Redesigning an antibody Fv against a Bradyrhizobium DUF982 protein

The starting design is an antibody Fv whose heavy chain (HC) and light chain (LC) sit across helices and a connecting loop of a DUF982 domain-containing protein from Bradyrhizobium. All structures and outcomes here are computed predictions, untested by experiment.

Target: MAIYLHLQTHGMAPKEIACITKAYEQTLRALCVKDRDDPLTELVAKTIIKFAQTGIKDPALISAQAISELEMR

Starting design: VH: EVQLVESGGGLIQPGGSLRLSCAASGLRGRIPLISWVRQAPGKGLEWVSVILILGDTSYADSVKGRFTISRDNSKNTLYLQMNSLRAEDTAVYYCARLHLYTYSWGQGTLVTVSS VL: DIQMTQSPSSLSASVGDRVTITCQASQDISKNLNWYQQKPGKAPKLLIYDASKLETGVPSRFSGSGSGTDFTFTISSLQPEDIATYYCQQGVNLPLTFGQGTRLEIK

A model of the two together, with the target as the first chain:
Amino acid sequence: MAIYLHLQTHGMAPKEIACITKAYEQTLRALCVKDRDDPLTELVAKTIIKFAQTGIKDPALISAQAISELEMR
Amino acid sequence: EVQLVESGGGLIQPGGSLRLSCAASGLRGRIPLISWVRQAPGKGLEWVSVILILGDTSYADSVKGRFTISRDNSKNTLYLQMNSLRAEDTAVYYCARLHLYTYSWGQGTLVTVSS
Amino acid sequence: DIQMTQSPSSLSASVGDRVTITCQASQDISKNLNWYQQKPGKAPKLLIYDASKLETGVPSRFSGSGSGTDFTFTISSLQPEDIATYYCQQGVNLPLTFGQGTRLEIK
Repeated sequence: MAIYLHLQTHGMAPKEIACITKAYEQTLRALCVKDRDDPLTELVAKTIIKFAQTGIKDPALISAQAISELEMR
Repeated sequence: EVQLVESGGGLIQPGGSLRLSCAASGLRGRIPLISWVRQAPGKGLEWVSVILILGDTSYADSVKGRFTISRDNSKNTLYLQMNSLRAEDTAVYYCARLHLYTYSWGQGTLVTVSS
Repeated sequence: DIQMTQSPSSLSASVGDRVTITCQASQDISKNLNWYQQKPGKAPKLLIYDASKLETGVPSRFSGSGSGTDFTFTISSLQPEDIATYYCQQGVNLPLTFGQGTRLEIK
């Protein structure tokens, strides 16, 4: 799981990686995902990166947007 | 659909306290990200406070130390405890749900701080 | 905090006119810019999100454009029901800040 996030954030600035990592962890806790090998973890990571790349800089806002989208599914 | 209803507004003297409520209905699971936003009569919108999904809080500088946001998930209700009220706190107070890119708004509750 | 500056503060126009309102952010917000309409005594209503995307049910005479720091809101042909105050709002960082508003009147 951390491997997927590392691969998708390769080459990003350290501050951007920290923001994405914090949003990802906040989202996993909010969704009660305890198994880091859960297939949902990849979908969460992709969704977090999507919202981070729209320019949202606040990890809590990224997490909130990601949760809203994932709960619509 | 999620609906938001604010309550608890009224007339209060400077230095007084008031507690606003925001009742959310139509939720599935946890309370979404909800903020308090206020609008003084004839003025623009001012963000006041937010409680984040995991419980961390954030406040506008104009209200820090005087206002406290809280949440009761069992009642799907958000609160704003307002202490040491000043005339400049006079406003319509909205609770607003952040969903994707946008706020959805309640109807507002009026707080008037006057001698 | 990200400051949002709207221009003009107020505007008077005739039915059928093209109306333009601008919004400037104090730092780069990409396309994370919303436009709201507020009629007297009512809560704000979302019109445009993500700088240019029309919210469901909003008439096509409303539009938005811009990216980075400079944004424009346009009503292509003003209607009597468009009397309102219009606000921009950034969605990038807390606190989620608003422009000071533009009051639109019909001549």

Numbering is sequential along each chain, and residues without an HC or LC label belong to the target. HC Arg30 forms a salt bridge with Glu71, HC Leu100 lies against Ser68 and Glu69, and HC Tyr101 meets Phe51. The LC hydrogen-bonds to the backbone at Thr54, Lys57 and Asp58 and covers Leu61. Each step alters the best design so far, called the baseline, and its changes are kept only if they improve on it.

Step 1 combines HC Leu33Ile, His99Asn and Tyr101Glu with LC Val92Ile. The old residues touch Ala64, Met72, Phe51 and the Lys57–Asp58 loop, respectively. The prediction is that binding is down. No reliable complex emerges; a charge beside hydrophobic Phe51 is one possible cause.

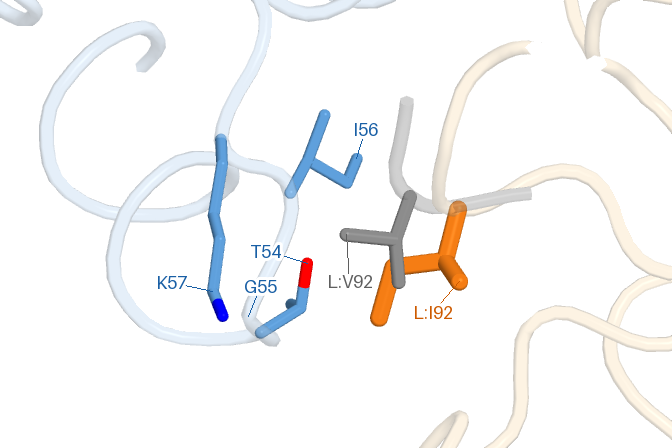
LC Val92Ile near Thr54, Ile56 and Lys57, with the old side chain gray, the new one orange and target residues blue. The close-ups each come from a single predicted structure, whose polar contacts are dashed; the text follows the consensus of the predictions, so the two can differ.

Step 2 makes LC Glu55Asp and Gly91Leu. The glutamate has no stable contact, and the glycine grazes Ile56 and Leu61. Under these changes, predicted affinity goes up sharply, and both enter the baseline. Their own contacts stay much the same and do not explain the gain. Elsewhere, HC Leu98 meets Gln65 and LC Leu94 hydrogen-bonds to Asp58, while LC Ser30 and LC Asn93 lose hydrogen bonds, suggesting that the interface resettles.

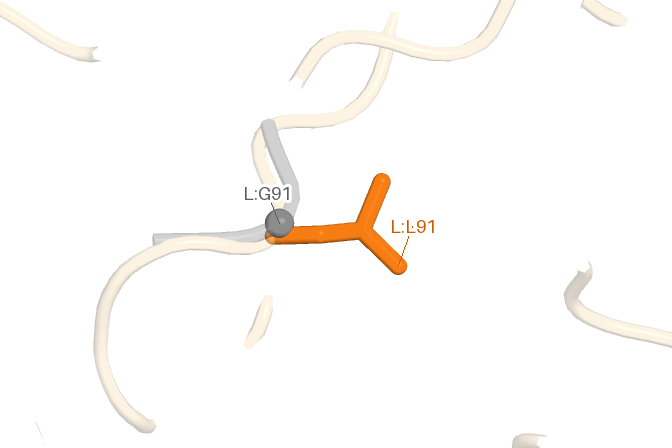
LC Gly91Leu, with no target residue close enough to draw.

Step 3 makes HC Ile53Leu and Tyr101Phe, at positions touching Ile67 and Phe51. For this binder, modelled association is on par with the baseline, which stands. The leucine only brushes Ala30, while the phenylalanine still meets Phe51, so the hydroxyl appears dispensable.

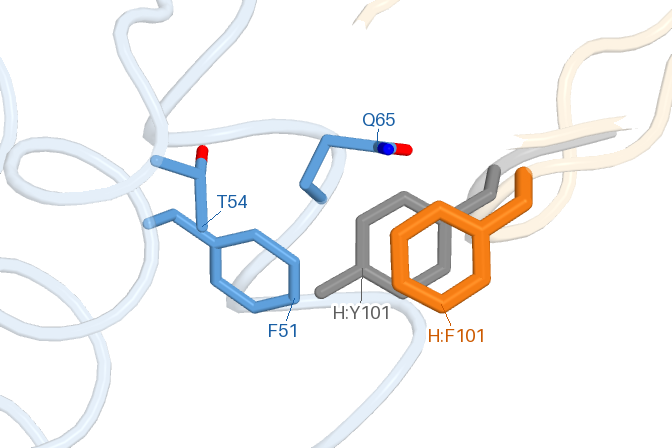
HC Tyr101Phe beside Phe51, Thr54 and Gln65.

Step 4 makes HC Leu33Phe, His99Phe, Leu100Arg and Tyr101Leu, replacing residues that together cover Phe51, Ala64, Ser68, Glu69 and Met72. With these in place, predicted binding is far weaker than for the baseline. The new rings find contacts, but HC Arg100 retains only Met72 and HC Leu101 leaves Phe51 for Gln65. Disrupted packing on the helices probably contributes.

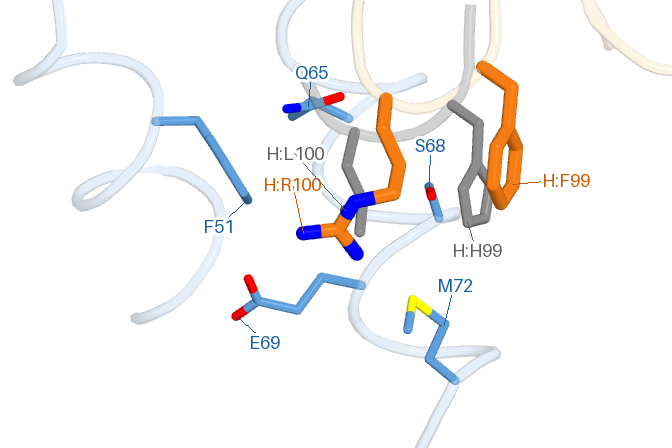
HC Leu100Arg and His99Phe near Gln65, Ser68, Glu69 and Met72.

Step 5 joins HC Pro32Leu and Leu100Glu to LC Asn93Arg and Leu94Val. The old HC residues line the helix from Ala64 onward, and the LC pair lies by Asp58 and Leu61. Introducing these changes is expected to lower binding greatly. HC Glu100 keeps only its backbone bond to Gln65, and LC Arg93 approaches the likewise positive Lys57. Lost packing and repulsion are both plausible causes.

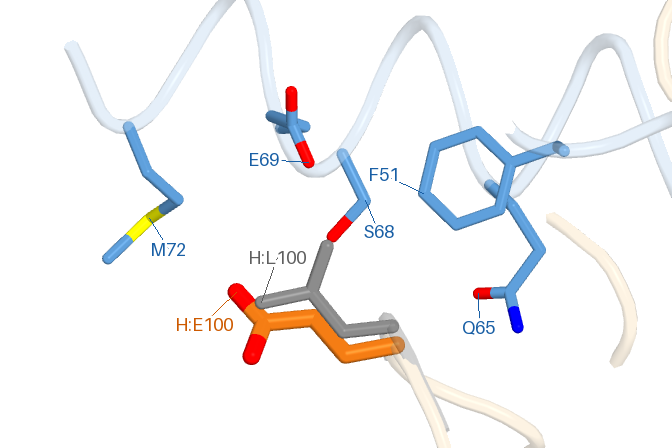
HC Leu100Glu near Gln65, Ser68, Glu69 and Met72.

Step 6 pairs HC Arg30Ile with LC Leu91Phe. The arginine bonds to Glu71 and the Ala30 backbone, and the leucine skims Ile56 and Leu61. Judged against the baseline, the variant's predicted hold is looser. The ring reaches Leu61 and Gln65, but LC Leu94 loses Leu61 and the salt bridge disappears; either loss could matter.

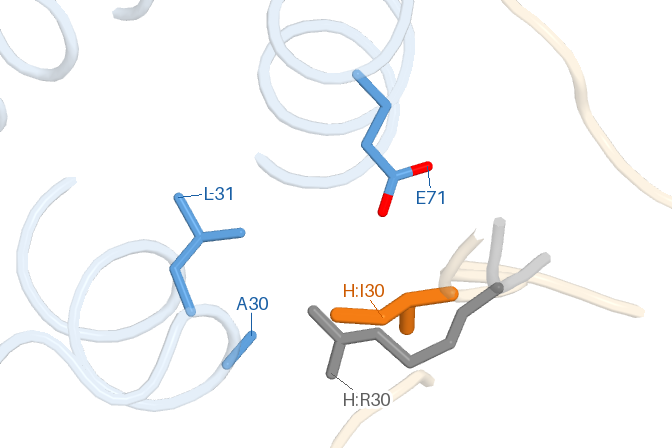
HC Arg30Ile beside Ala30, Leu31 and Glu71.

Step 7 makes HC Leu52Asn and Ile53Leu, where the old residues rest on Ala60 and Ile67. The computed call is that binding is up, and both changes are carried forward. The leucine keeps Ile67, while the asparagine finds no lasting partner. Since HC Ile53Leu was part of the tie in step 3, the asparagine may matter, but the contacts do not show why.

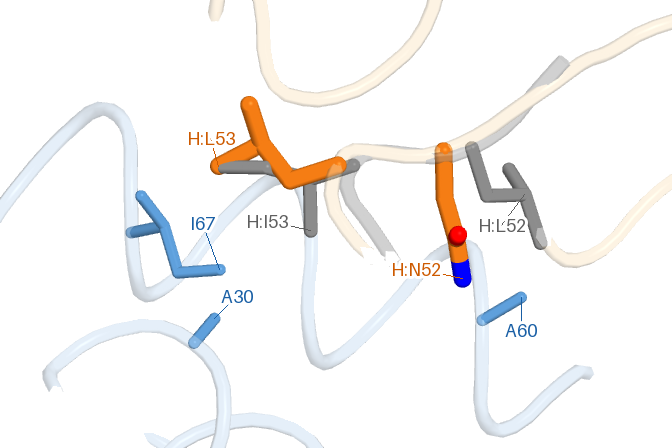
HC Ile53Leu and Leu52Asn near Ala30, Ala60 and Ile67.

Step 8 makes HC Leu33Phe and Asp56Ser. The leucine sits on Ala64, and the aspartate just reaches Gln26. Under this pair, predicted affinity goes down. The ring adds Leu61 as LC Leu94 loses it, which suggests, as in step 6, competition for one surface.

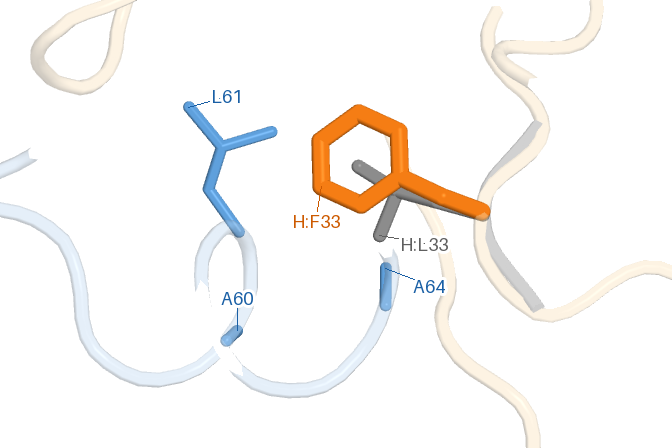
HC Leu33Phe beside Ala60, Leu61 and Ala64.

Step 9 makes HC Leu33Ile and Leu53Met, at contacts with Ala64 and Ile67. For the binder carrying them, modelled association is disfavored relative to the baseline. Both contacts survive and the methionine adds Ala30, so the contacts leave the decline unexplained.

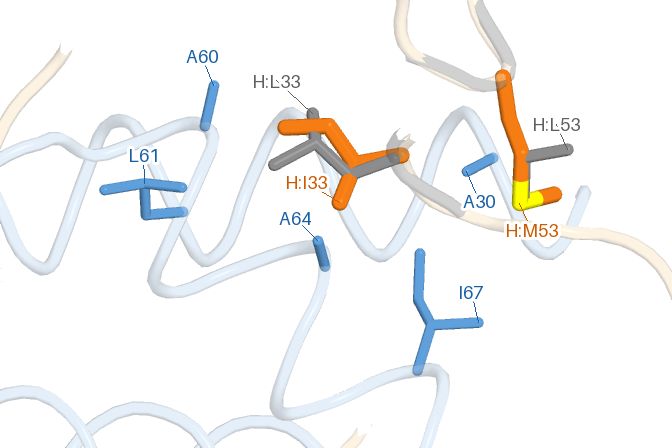
HC Leu33Ile and Leu53Met near Ala30, Ala64 and Ile67.

Step 10 pairs HC Tyr101Phe, at Phe51, with LC Val92Ala, where the valine's backbone bonds to Lys57 and Asp58. With both in place, predicted binding is about the same, and neither is kept. The Phe51 contact and the bond to Lys57 persist, plausibly because neither needs the atoms removed.

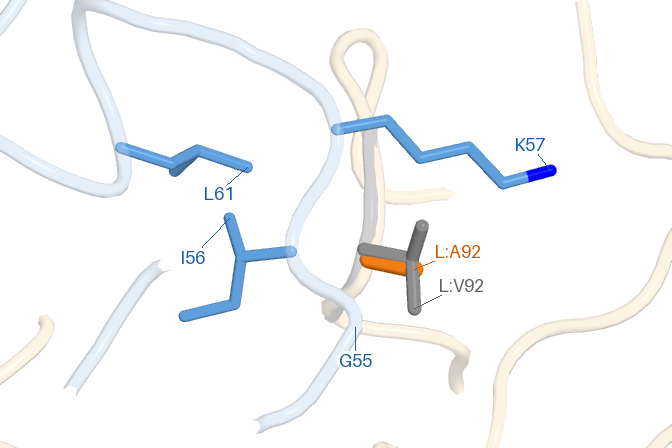
LC Val92Ala beside Ile56, Lys57 and Leu61.

Step 11 makes HC Pro32Ala and LC Leu94Ile. The proline touches Ala64 and Ile67, the leucine Asp58 and Leu61. Introducing them is predicted to leave binding intact, and the baseline stays. The replacements keep the same partners, so similar nonpolar residues seem acceptable.

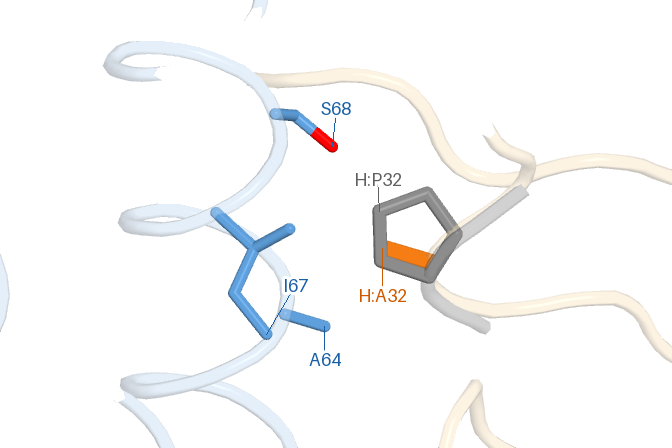
HC Pro32Ala beside Ala64, Ile67 and Ser68.

Step 12 repeats HC Tyr101Phe and LC Val92Ala, adding HC Thr57Ser and Tyr103Val at positions without stable target contact. Judged against the baseline, the modelled hold is firmer, and all four are adopted. LC Ser30 regains its bond to Thr54, and LC Asn93 leans on Lys57. Step 10 suggests that the added pair matters, perhaps indirectly, since neither new residue engages the target.

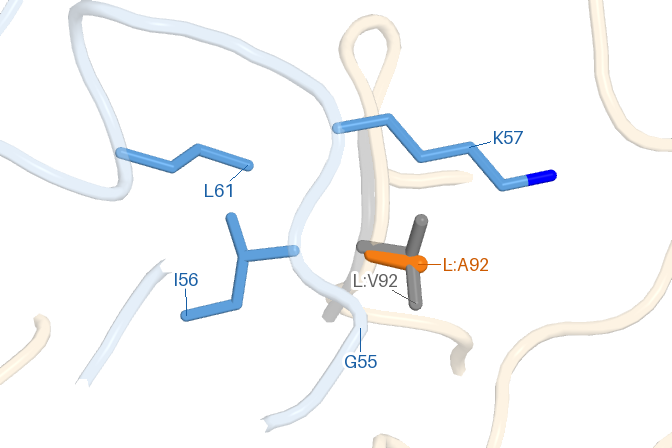
LC Val92Ala near Gly55, Ile56, Lys57 and Leu61.

Step 13 makes LC Lys31Arg and Leu91Asp. The lysine has no regular partner, and the leucine lightly touches Ile56 and Leu61. The prediction is that binding is far down. The Fv cannot be placed with confidence, perhaps because burying a carboxylate near these nonpolar residues is costly.

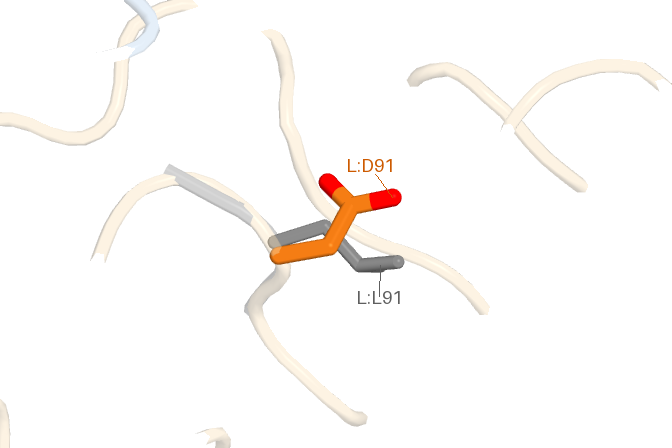
LC Leu91Asp overlaid on the baseline pose, with no target residue close enough to draw.

Step 14 makes HC Ser58Tyr and Thr102Lys, replacing residues with no persistent contact. Under these changes, computed affinity holds steady, and the baseline is retained. The tyrosine reaches Ala60, apparently to little effect.

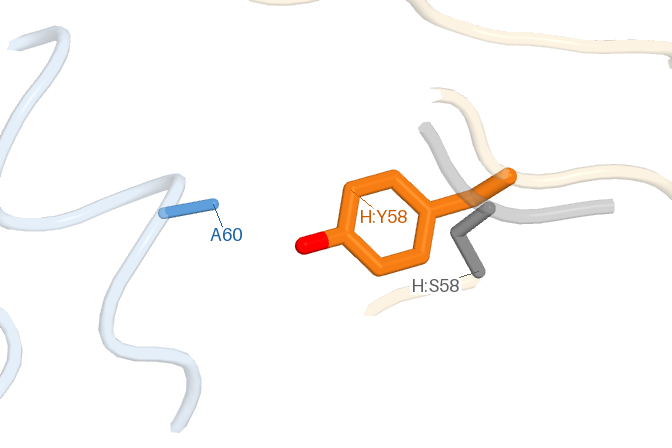
HC Ser58Tyr beside Ala60.

Step 15 combines HC Asn52Val and Phe101Ile with LC Asp28Phe and Asn32Asp. HC Phe101 meets Phe51, and the old LC residues hydrogen-bond to Lys57 and Thr54. For this binder, predicted association is strongly disfavored relative to the baseline. The pose is uncertain, so losing the ring or the amide's hydrogen bond is only a possible explanation.

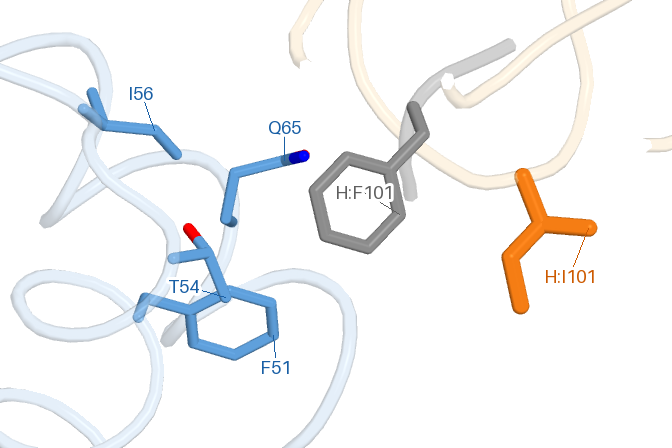
HC Phe101Ile overlaid on the baseline pose near Phe51, Thr54, Ile56 and Gln65.

Step 16 makes HC Pro32Phe, Leu100Met and Phe101Arg with LC Asn32Asp. The old HC residues cover Phe51 and the helix around Ser68, and the asparagine bonds to Thr54. With these in place, binding is expected to be much weaker. No dependable arrangement is found; crowding and misplaced charge may both contribute.

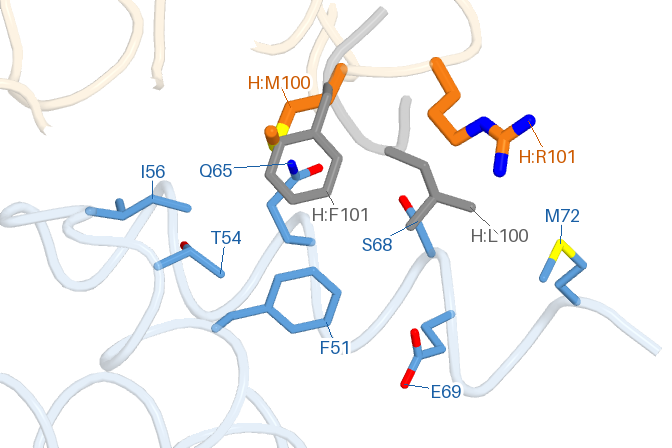
HC Leu100Met and Phe101Arg overlaid on the baseline pose near Phe51, Gln65, Ser68 and Met72.

Step 17 combines HC Asp56Leu, near Gln26, with LC Ser30Val, Ala92Trp and Leu94Ala, whose old residues engage Thr54, Lys57, Asp58 and Leu61. Introducing them is predicted to lower binding steeply. The complex is too uncertain to read, but the changes remove a bonding hydroxyl, shrink a packing residue and may crowd the target's loop.

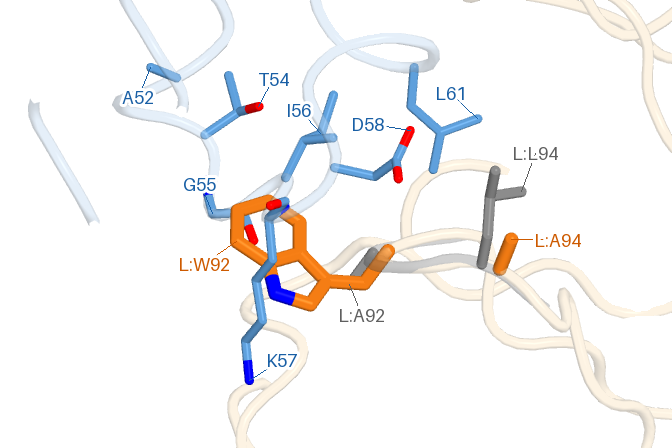
LC Ala92Trp and Leu94Ala overlaid on the baseline pose near Thr54, Lys57, Asp58 and Leu61.

The best design is that of step 12, with a confidently modelled interface and predicted binding far better than at the start. It carries HC Leu52Asn, Ile53Leu, Thr57Ser, Tyr101Phe and Tyr103Val, and LC Glu55Asp, Gly91Leu and Val92Ala.

Final design: VH: EVQLVESGGGLIQPGGSLRLSCAASGLRGRIPLISWVRQAPGKGLEWVSVINLLGDSSYADSVKGRFTISRDNSKNTLYLQMNSLRAEDTAVYYCARLHLFTVSWGQGTLVTVSS VL: DIQMTQSPSSLSASVGDRVTITCQASQDISKNLNWYQQKPGKAPKLLIYDASKLDTGVPSRFSGSGSGTDFTFTISSLQPEDIATYYCQQLANLPLTFGQGTRLEIK

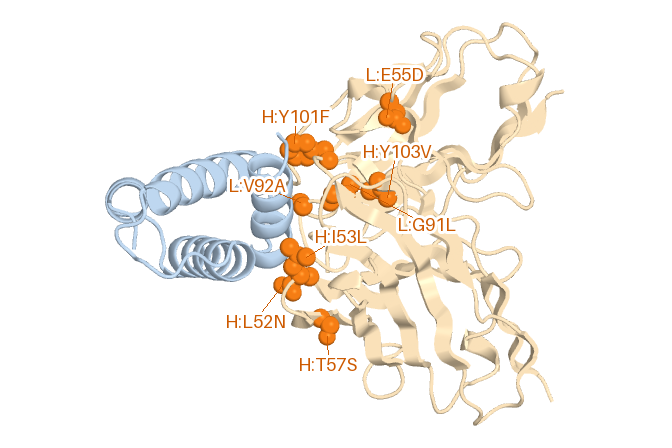
The final complex, with the target pale blue, the binder pale orange and changed side chains as orange spheres.

Against this target, the predictions favor nonpolar packing on the helices: HC Leu100 across Ser68, Glu69 and Met72, phenylalanine or tyrosine at HC 101 against Phe51, a small residue at HC 32, and leucines at HC 33 and HC 53 on Ala64 and Ile67. Aliphatic side chains at LC 91, LC 94 and LC 96 surround Leu61. Polar contacts complete the interface, with HC Arg30 pairing with Glu71, LC Ser30 and LC Asn32 bonding to Thr54, and a compact residue at LC 92 offering its backbone to Lys57.

The predictions disfavor charge at HC 100, HC 101, LC 32 and LC 91, a positive residue beside Lys57, and bulky rings around Leu61 or the target's loop. Because the changes come in groups, each of these preferences remains an inference.